Substitutions in a minibinder against a Pseudobutyrivibrio WXG100 protein

The target was a Pseudobutyrivibrio member of the WXG100 family (proteins of 100 residues with WXG), possibly a single domain of it.

Target sequence: MGAIKGTVADIARSGQQLVTFSEDLSAELASIKSTVDEIGEMTFGSASDKLLDVYYSLNEDLQKYVVELNTLGTNVQTSASNLETIDSEASANLSYEG

Starting binder sequence: NIIVDILENMRSITKRKLKEAKEVKAEGEKKLEEAKKKGGEEGKKREKALRKFLKPVDKLISQFEDLIDPIEDEIEAVELVIKLHQ

Co-folded model of the target and the binder:
Amino acid sequence: MGAIKGTVADIARSGQQLVTFSEDLSAELASIKSTVDEIGEMTFGSASDKLLDVYYSLNEDLQKYVVELNTLGTNVQTSASNLETIDSEASANLSYEG
Amino acid sequence: NIIVDILENMRSITKRKLKEAKEVKAEGEKKLEEAKKKGGEEGKKREKALRKFLKPVDKLISQFEDLIDPIEDEIEAVELVIKLHQ
């Protein structure tokens, strides 16, 4: 009983951590974006292009990742009274009475 | 299990994004050293911009590193619940 109850509480806490992380990530992406125009104005050498290339690759998928992480965390937090939508969403629905 | 599969995929993406963020840091640091060698007004302008860019990149790396263990803990917790549930 206590072990099972503790595990459910741990799952709910992990969902909250995912939401918090997604919010912190969004803030850091905004900070990086605010500086990237200044970086893009620098020399047109190939080294300049490579930094922008790796940044754009990181940033494109990361904005989608932030949304997915928030959705997962939110669903885990808010679905405690609701166990069941479907098995594919059960990790988001493991929070009880949230 | 589909829930575990989703969490394992998120862990994989997180590790890939960490690697990509470290590549951004490495390239940014390389350009910072080039700006220092260049010197002058343009070199100092580039140094300032690159330091402003790299600061949140360092934070992003730390955040990805901190996320891996919570995701792994969630996988273990879900697997335990599945094992205890018939």

All structures and binding outcomes described here were predicted by a model rather than measured.

The first variant changed the binder's glycine 28 to valine and proline 56 to arginine. Gly28 had grazed target Leu51, and Pro56 had rested on target Ser31 and Ile32. The pair ranked far worse than the parent sequence, meaning the best design so far. Val28 added no contact, while Arg56 formed a salt bridge with target Glu28 but left Ser31. Either substitution could have been responsible.

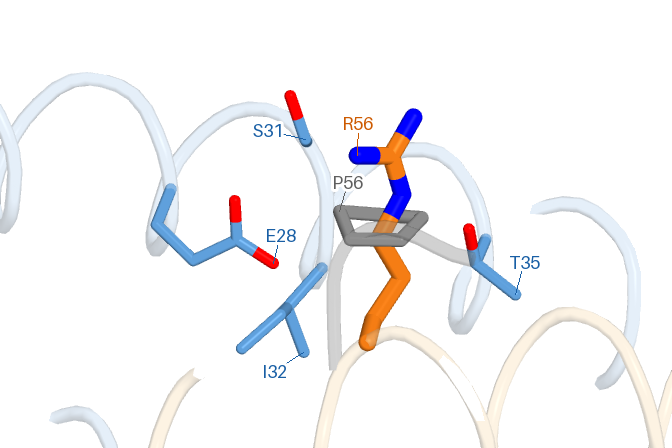
Proline 56 to arginine, with the old side chain gray, the new one orange, and target Glu28, Ser31, Ile32 and Thr35 blue. Here and below, any dashes link polar atoms that lie close in one sampled model; the discussion ignores those that don't recur across predictions.

Next, methionine 10 to arginine was paired with lysine 31 to tyrosine. Met10 had lain against target Tyr65, Glu68 and Leu69, and Lys31 against target Leu51. The predicted effect was strongly negative. The model could not place the binder reliably, so no contacts were available to explain why.

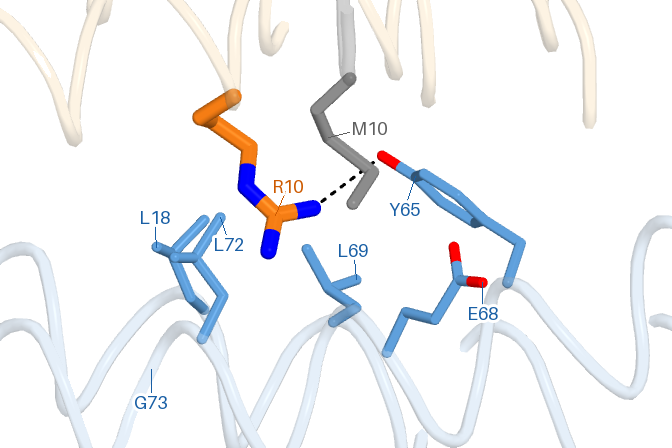
Methionine 10 to arginine, with target Tyr65, Glu68, Leu69 and Leu72.

Glutamate 72 to lysine reversed a binder charge that had no lasting contact with the target. It was predicted to be neutral. Lys72 found no partner either, which probably explains the tolerance.

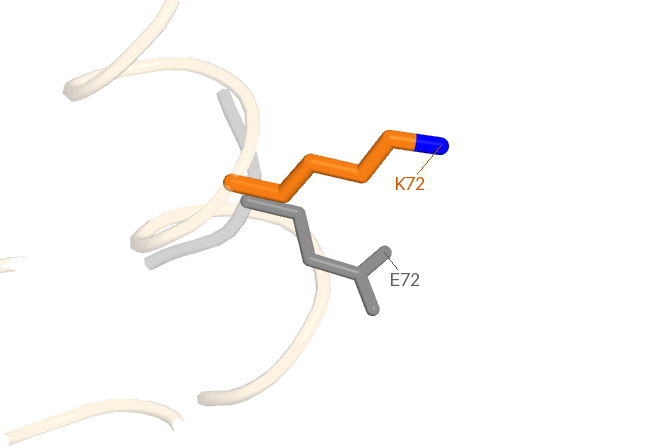
Glutamate 72 to lysine, with no target residue near enough to draw.

Glutamate 27 to isoleucine came with glutamate 34 to isoleucine. Binder Glu27 had touched target Leu51 and formed a salt bridge with Lys50, while Glu34 had no steady partner. By the model, this variant was much less likely to bind. Ile27 met target Leu51 and Val54, and Ile34 stayed free. Losing the charge pair may have contributed.

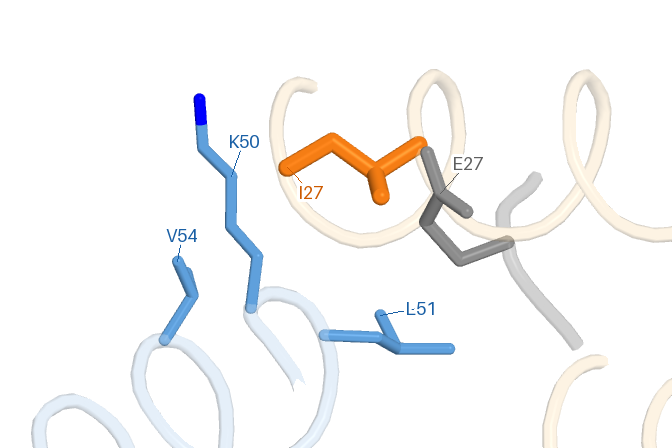
Glutamate 27 to isoleucine, with target Lys50, Leu51 and Val54.

Another variant combined glutamate 34 to arginine with leucine 60 to valine. Of the two, only Leu60 had engaged the target, at Leu25, Ile32 and Leu62. The combination was predicted to be strongly deleterious. Arg34 made no steady contact, and Val60 exchanged target Leu62 for Glu28, suggesting that valine was too short to span this hydrophobic patch.

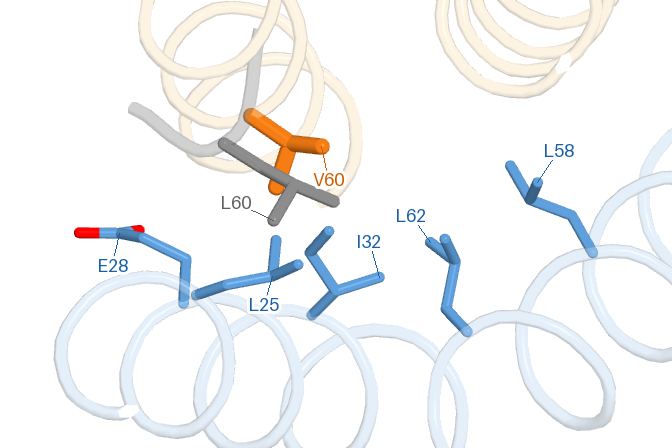
Leucine 60 to valine, with target Leu25, Glu28, Ile32 and Leu62.

Lysine 17 to valine replaced a side chain that had formed a salt bridge with target Asp61, hydrogen-bonded to the backbone of Ser57 and Leu58, and leaned on Leu58 and Leu62. The variant ranked worse. Val17 kept only target Leu62, presumably because a short hydrocarbon offers neither lysine's reach nor its charged tip.

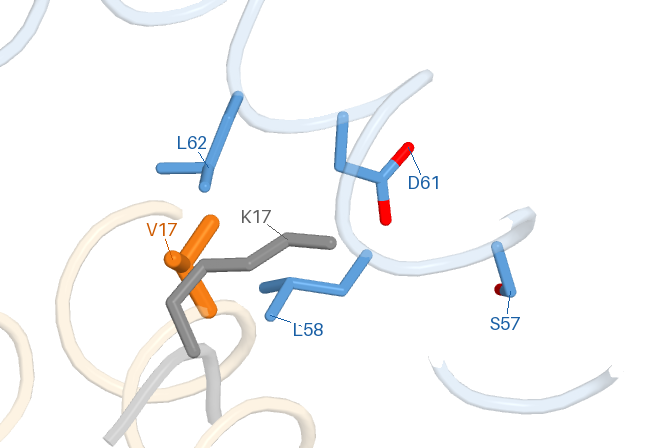
Lysine 17 to valine, with target Ser57, Leu58, Asp61 and Leu62.

Valine 24 to tyrosine enlarged a residue seated against target Val54 and Leu58. It was predicted to destabilize the complex. Tyr24 added target Leu51 and Tyr55 and hydrogen-bonded to the Leu51 backbone, but binder Lys17 lost its bond to target Leu58. The ring may have been too bulky, despite its extra contacts.

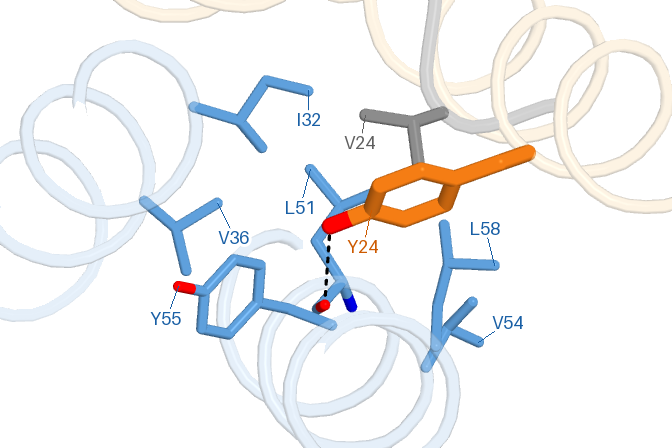
Valine 24 to tyrosine, with target Leu51, Val54, Tyr55 and Leu58.

Glutamate 27 to lysine was tested with proline 70 to glycine. Glu27 had paired with target Lys50, and Pro70 had just brushed target Gln17. The variant ranked far worse, and its placement was uncertain. Repulsion from target Lys50 and a helix loosened by glycine were both plausible causes.

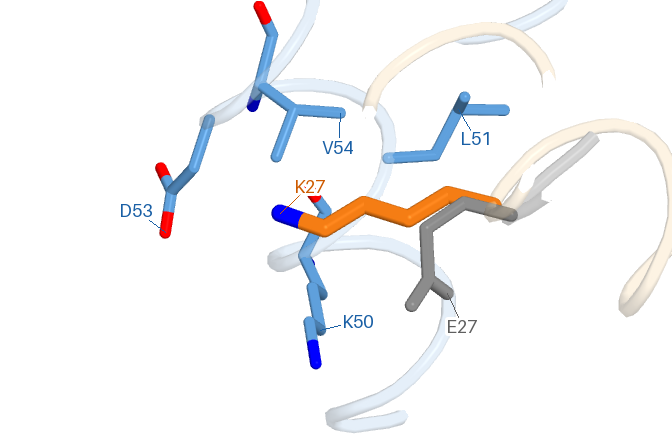
Glutamate 27 to lysine, overlaid on the parent's pose, with target Lys50, Leu51, Asp53 and Val54.

Proline 56 to leucine accompanied leucine 67 to isoleucine. Pro56 had contacted target Ser31 and Ile32, and Leu67 target Phe21. The predicted effect was positive, and this variant became the parent sequence. Leu56 added target Glu28, and Ile67 added target Leu18. Replacing a proline may also have steadied the binder's second helix, although neither substitution was tested alone.

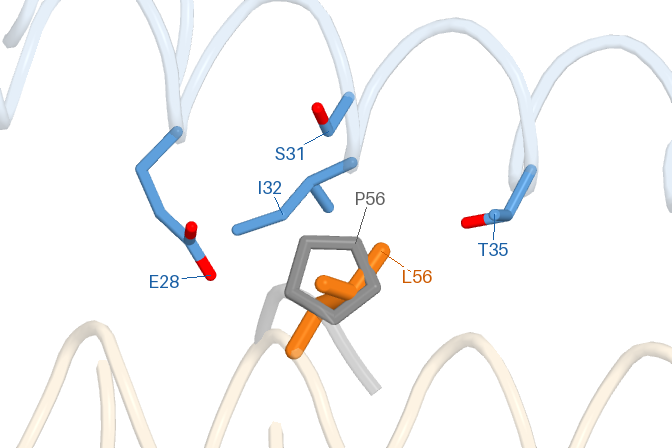
Proline 56 to leucine, with target Glu28, Ser31, Ile32 and Thr35.

Alanine 49 to leucine and glutamate 74 to lysine followed. Ala49 had touched target Met42, while Glu74 had met target Ile11 and Val76 and hydrogen-bonded to Ser14. Together they were predicted to destabilize the complex greatly. Leu49 spread onto target Glu38 and Ile39, and binder Leu50 lost its hold on that isoleucine. Lys74 left target Ile11 and Val76 and bonded to Gln17. Crowding or the reversed charge could have been the cause.

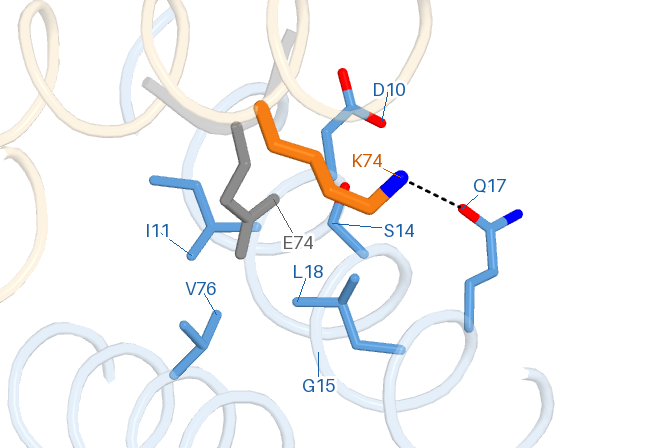
Glutamate 74 to lysine, with target Ile11, Ser14, Gln17 and Leu18.

Proline 70 to leucine altered the binder residue that had only skimmed target Gln17. It was predicted to be beneficial and joined the parent sequence. Leu70 settled against target Ser14, Gln17, Leu18 and Phe21. It probably covered an underused, partly hydrophobic surface while restoring a helical backbone hydrogen bond that proline cannot donate.

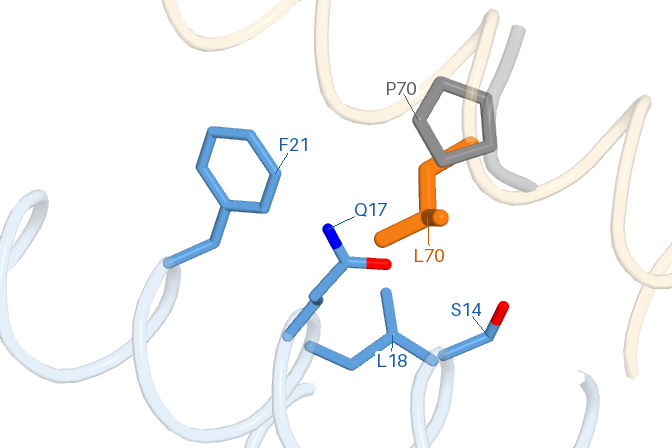
Proline 70 to leucine, with target Ser14, Gln17, Leu18 and Phe21.

Alanine 21 to isoleucine added bulk where the binder had scarcely reached target Leu58. The variant ranked about the same and was not kept. Ile21 contacted target Leu58 and Leu62, but binder Glu20 no longer touched that Leu58, so gains and losses may have cancelled.

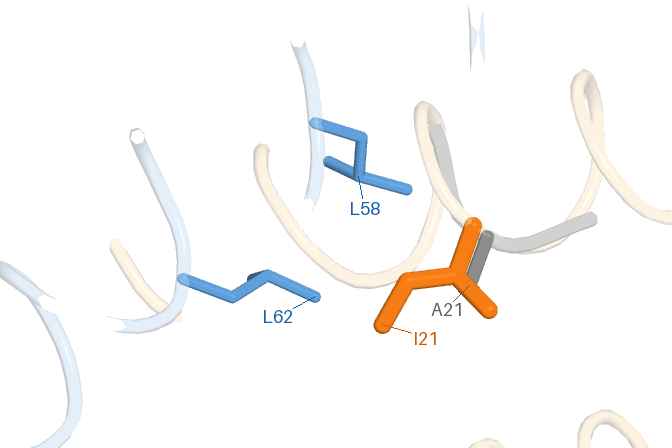
Alanine 21 to isoleucine, with target Leu58 and Leu62.

Alanine 77 to leucine lengthened a side chain resting on target Ile11. The predicted effect was negligible, and the parent sequence stood. Leu77 also reached target Thr7 and Asp10, polar residues that perhaps offered leucine little reward.

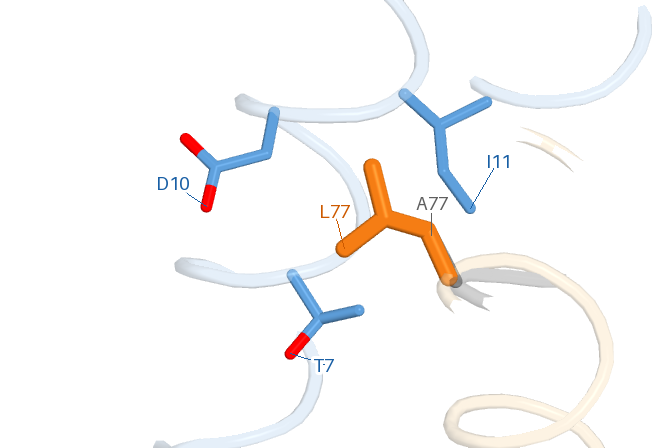
Alanine 77 to leucine, with target Thr7, Asp10 and Ile11.

Isoleucine 2 to proline was combined with glutamate 33 to alanine. Ile2 had touched target Asp87, and Glu33 had no regular partner. The pair was predicted to be neutral and was set aside. Neither new residue held a contact, suggesting that both positions were peripheral.

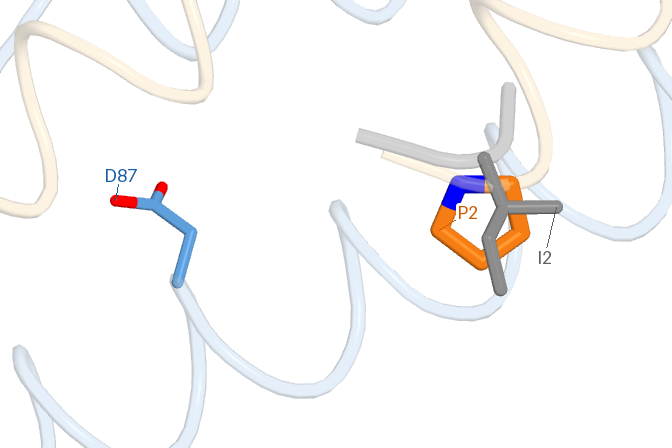
Isoleucine 2 to proline, with target Asp87.

Lysine 31 to alanine trimmed a side chain lying on target Leu51. By the model, binding was about as likely as before, so lysine stayed. Ala31 met target Ala47 instead, and the lysine's charge appeared dispensable.

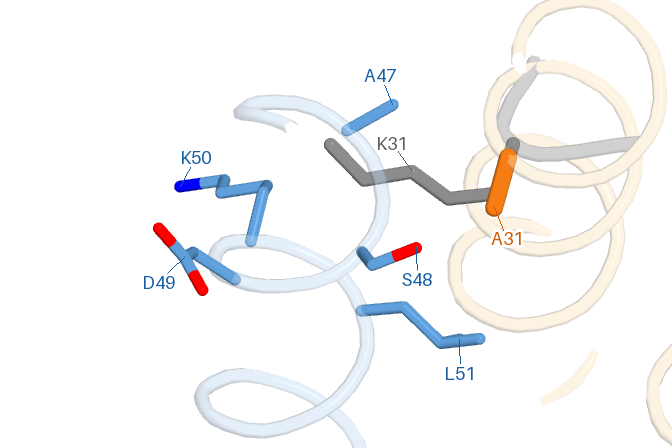
Lysine 31 to alanine, with target Ala47, Lys50 and Leu51.

Isoleucine 3 to leucine came with methionine 10 to glutamate. Ile3 had grazed target Leu83, Ile86 and Ala90, and Met10 had nestled among target Tyr65, Glu68, Leu69, Leu72 and Tyr96. The variant ranked about level and was not adopted. Leu3 reached target Leu94, while Glu10 kept target Leu69 and Leu72 but sat near the like charge of Glu68. The contacts did not readily explain this tolerance.

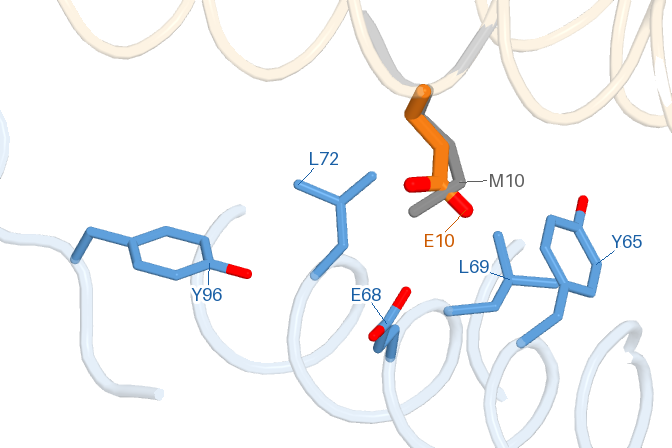
Methionine 10 to glutamate, with target Tyr65, Glu68, Leu69 and Leu72.

Isoleucine 2 to valine was paired with leucine 56 to valine. Ile2 had met target Asp87, and Leu56 target Glu28, Ser31 and Ile32. The predicted effect was strongly negative. Val2 had no steady contact, Val56 kept only target Ile32, and binder Phe53 and Val57 lost target Tyr55 and Ile32, respectively. Since position 2 had tolerated proline, the shorter, less helix-friendly Val56 was the likelier cause.

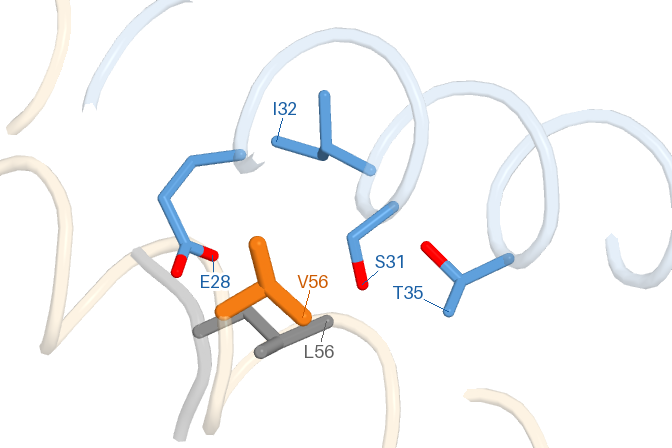
Leucine 56 to valine, with target Glu28, Ser31, Ile32 and Thr35.

Alanine 21 to lysine revisited the position at the edge of target Leu58. It was predicted to be highly deleterious. Lys21 lay against target Leu62, and binder Phe53 and Val57 again lost contacts. Because isoleucine had been tolerated, a charge among the target's leucines seemed a better explanation than bulk alone.

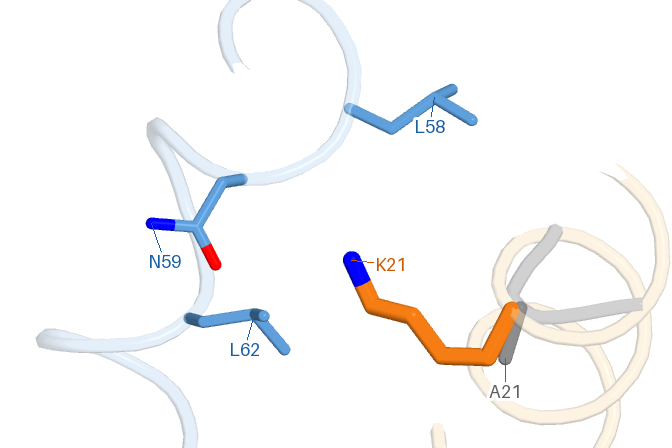
Alanine 21 to lysine, with target Leu58, Asn59 and Leu62.

The best design carried proline 56 to leucine, leucine 67 to isoleucine and proline 70 to leucine. It ranked far better than the start, with a confidently predicted interface.

Final binder sequence: NIIVDILENMRSITKRKLKEAKEVKAEGEKKLEEAKKKGGEEGKKREKALRKFLKLVDKLISQFEDIIDLIEDEIEAVELVIKLHQ

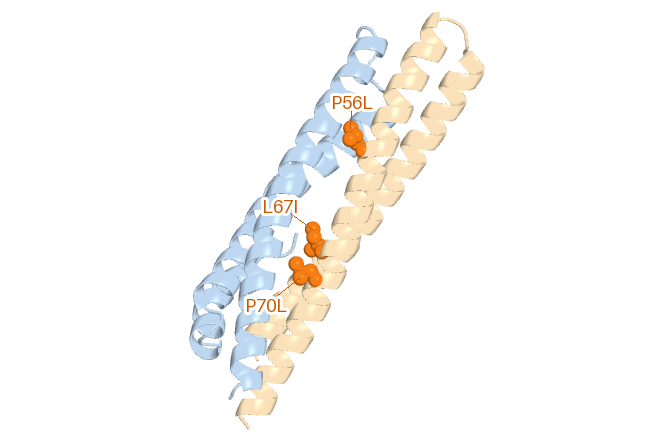
The final complex, with the target pale blue, the binder pale orange and the substituted side chains as orange spheres.

Against this target, the predictions favor a helical binder with a well-fitted hydrophobic face. On the second helix, they prefer leucine to proline at position 70, facing target Leu18 and Phe21, the only gain traced to a single substitution. Paired substitutions also support Leu56 and Leu60 against target Ile32, and Ile67 against target Phe21. The binder's aromatic Phe53 and Phe64 complete this face in the model, though neither was varied. On the first helix, the predictions favor lysine at 17 near target Leu62, a nonpolar residue at 21, compact valine at 24 and, less certainly, glutamate at 27 beside target Lys50.

They argue against valine at binder position 17, lysine at 21 and tyrosine at 24. On paired evidence, they also discourage valine at 56 or 60, and leucine at 49 combined with lysine at 74. Extra bulk at 21 or 77 brought no predicted gain, so a new contact is not in itself a reason to keep a substitution.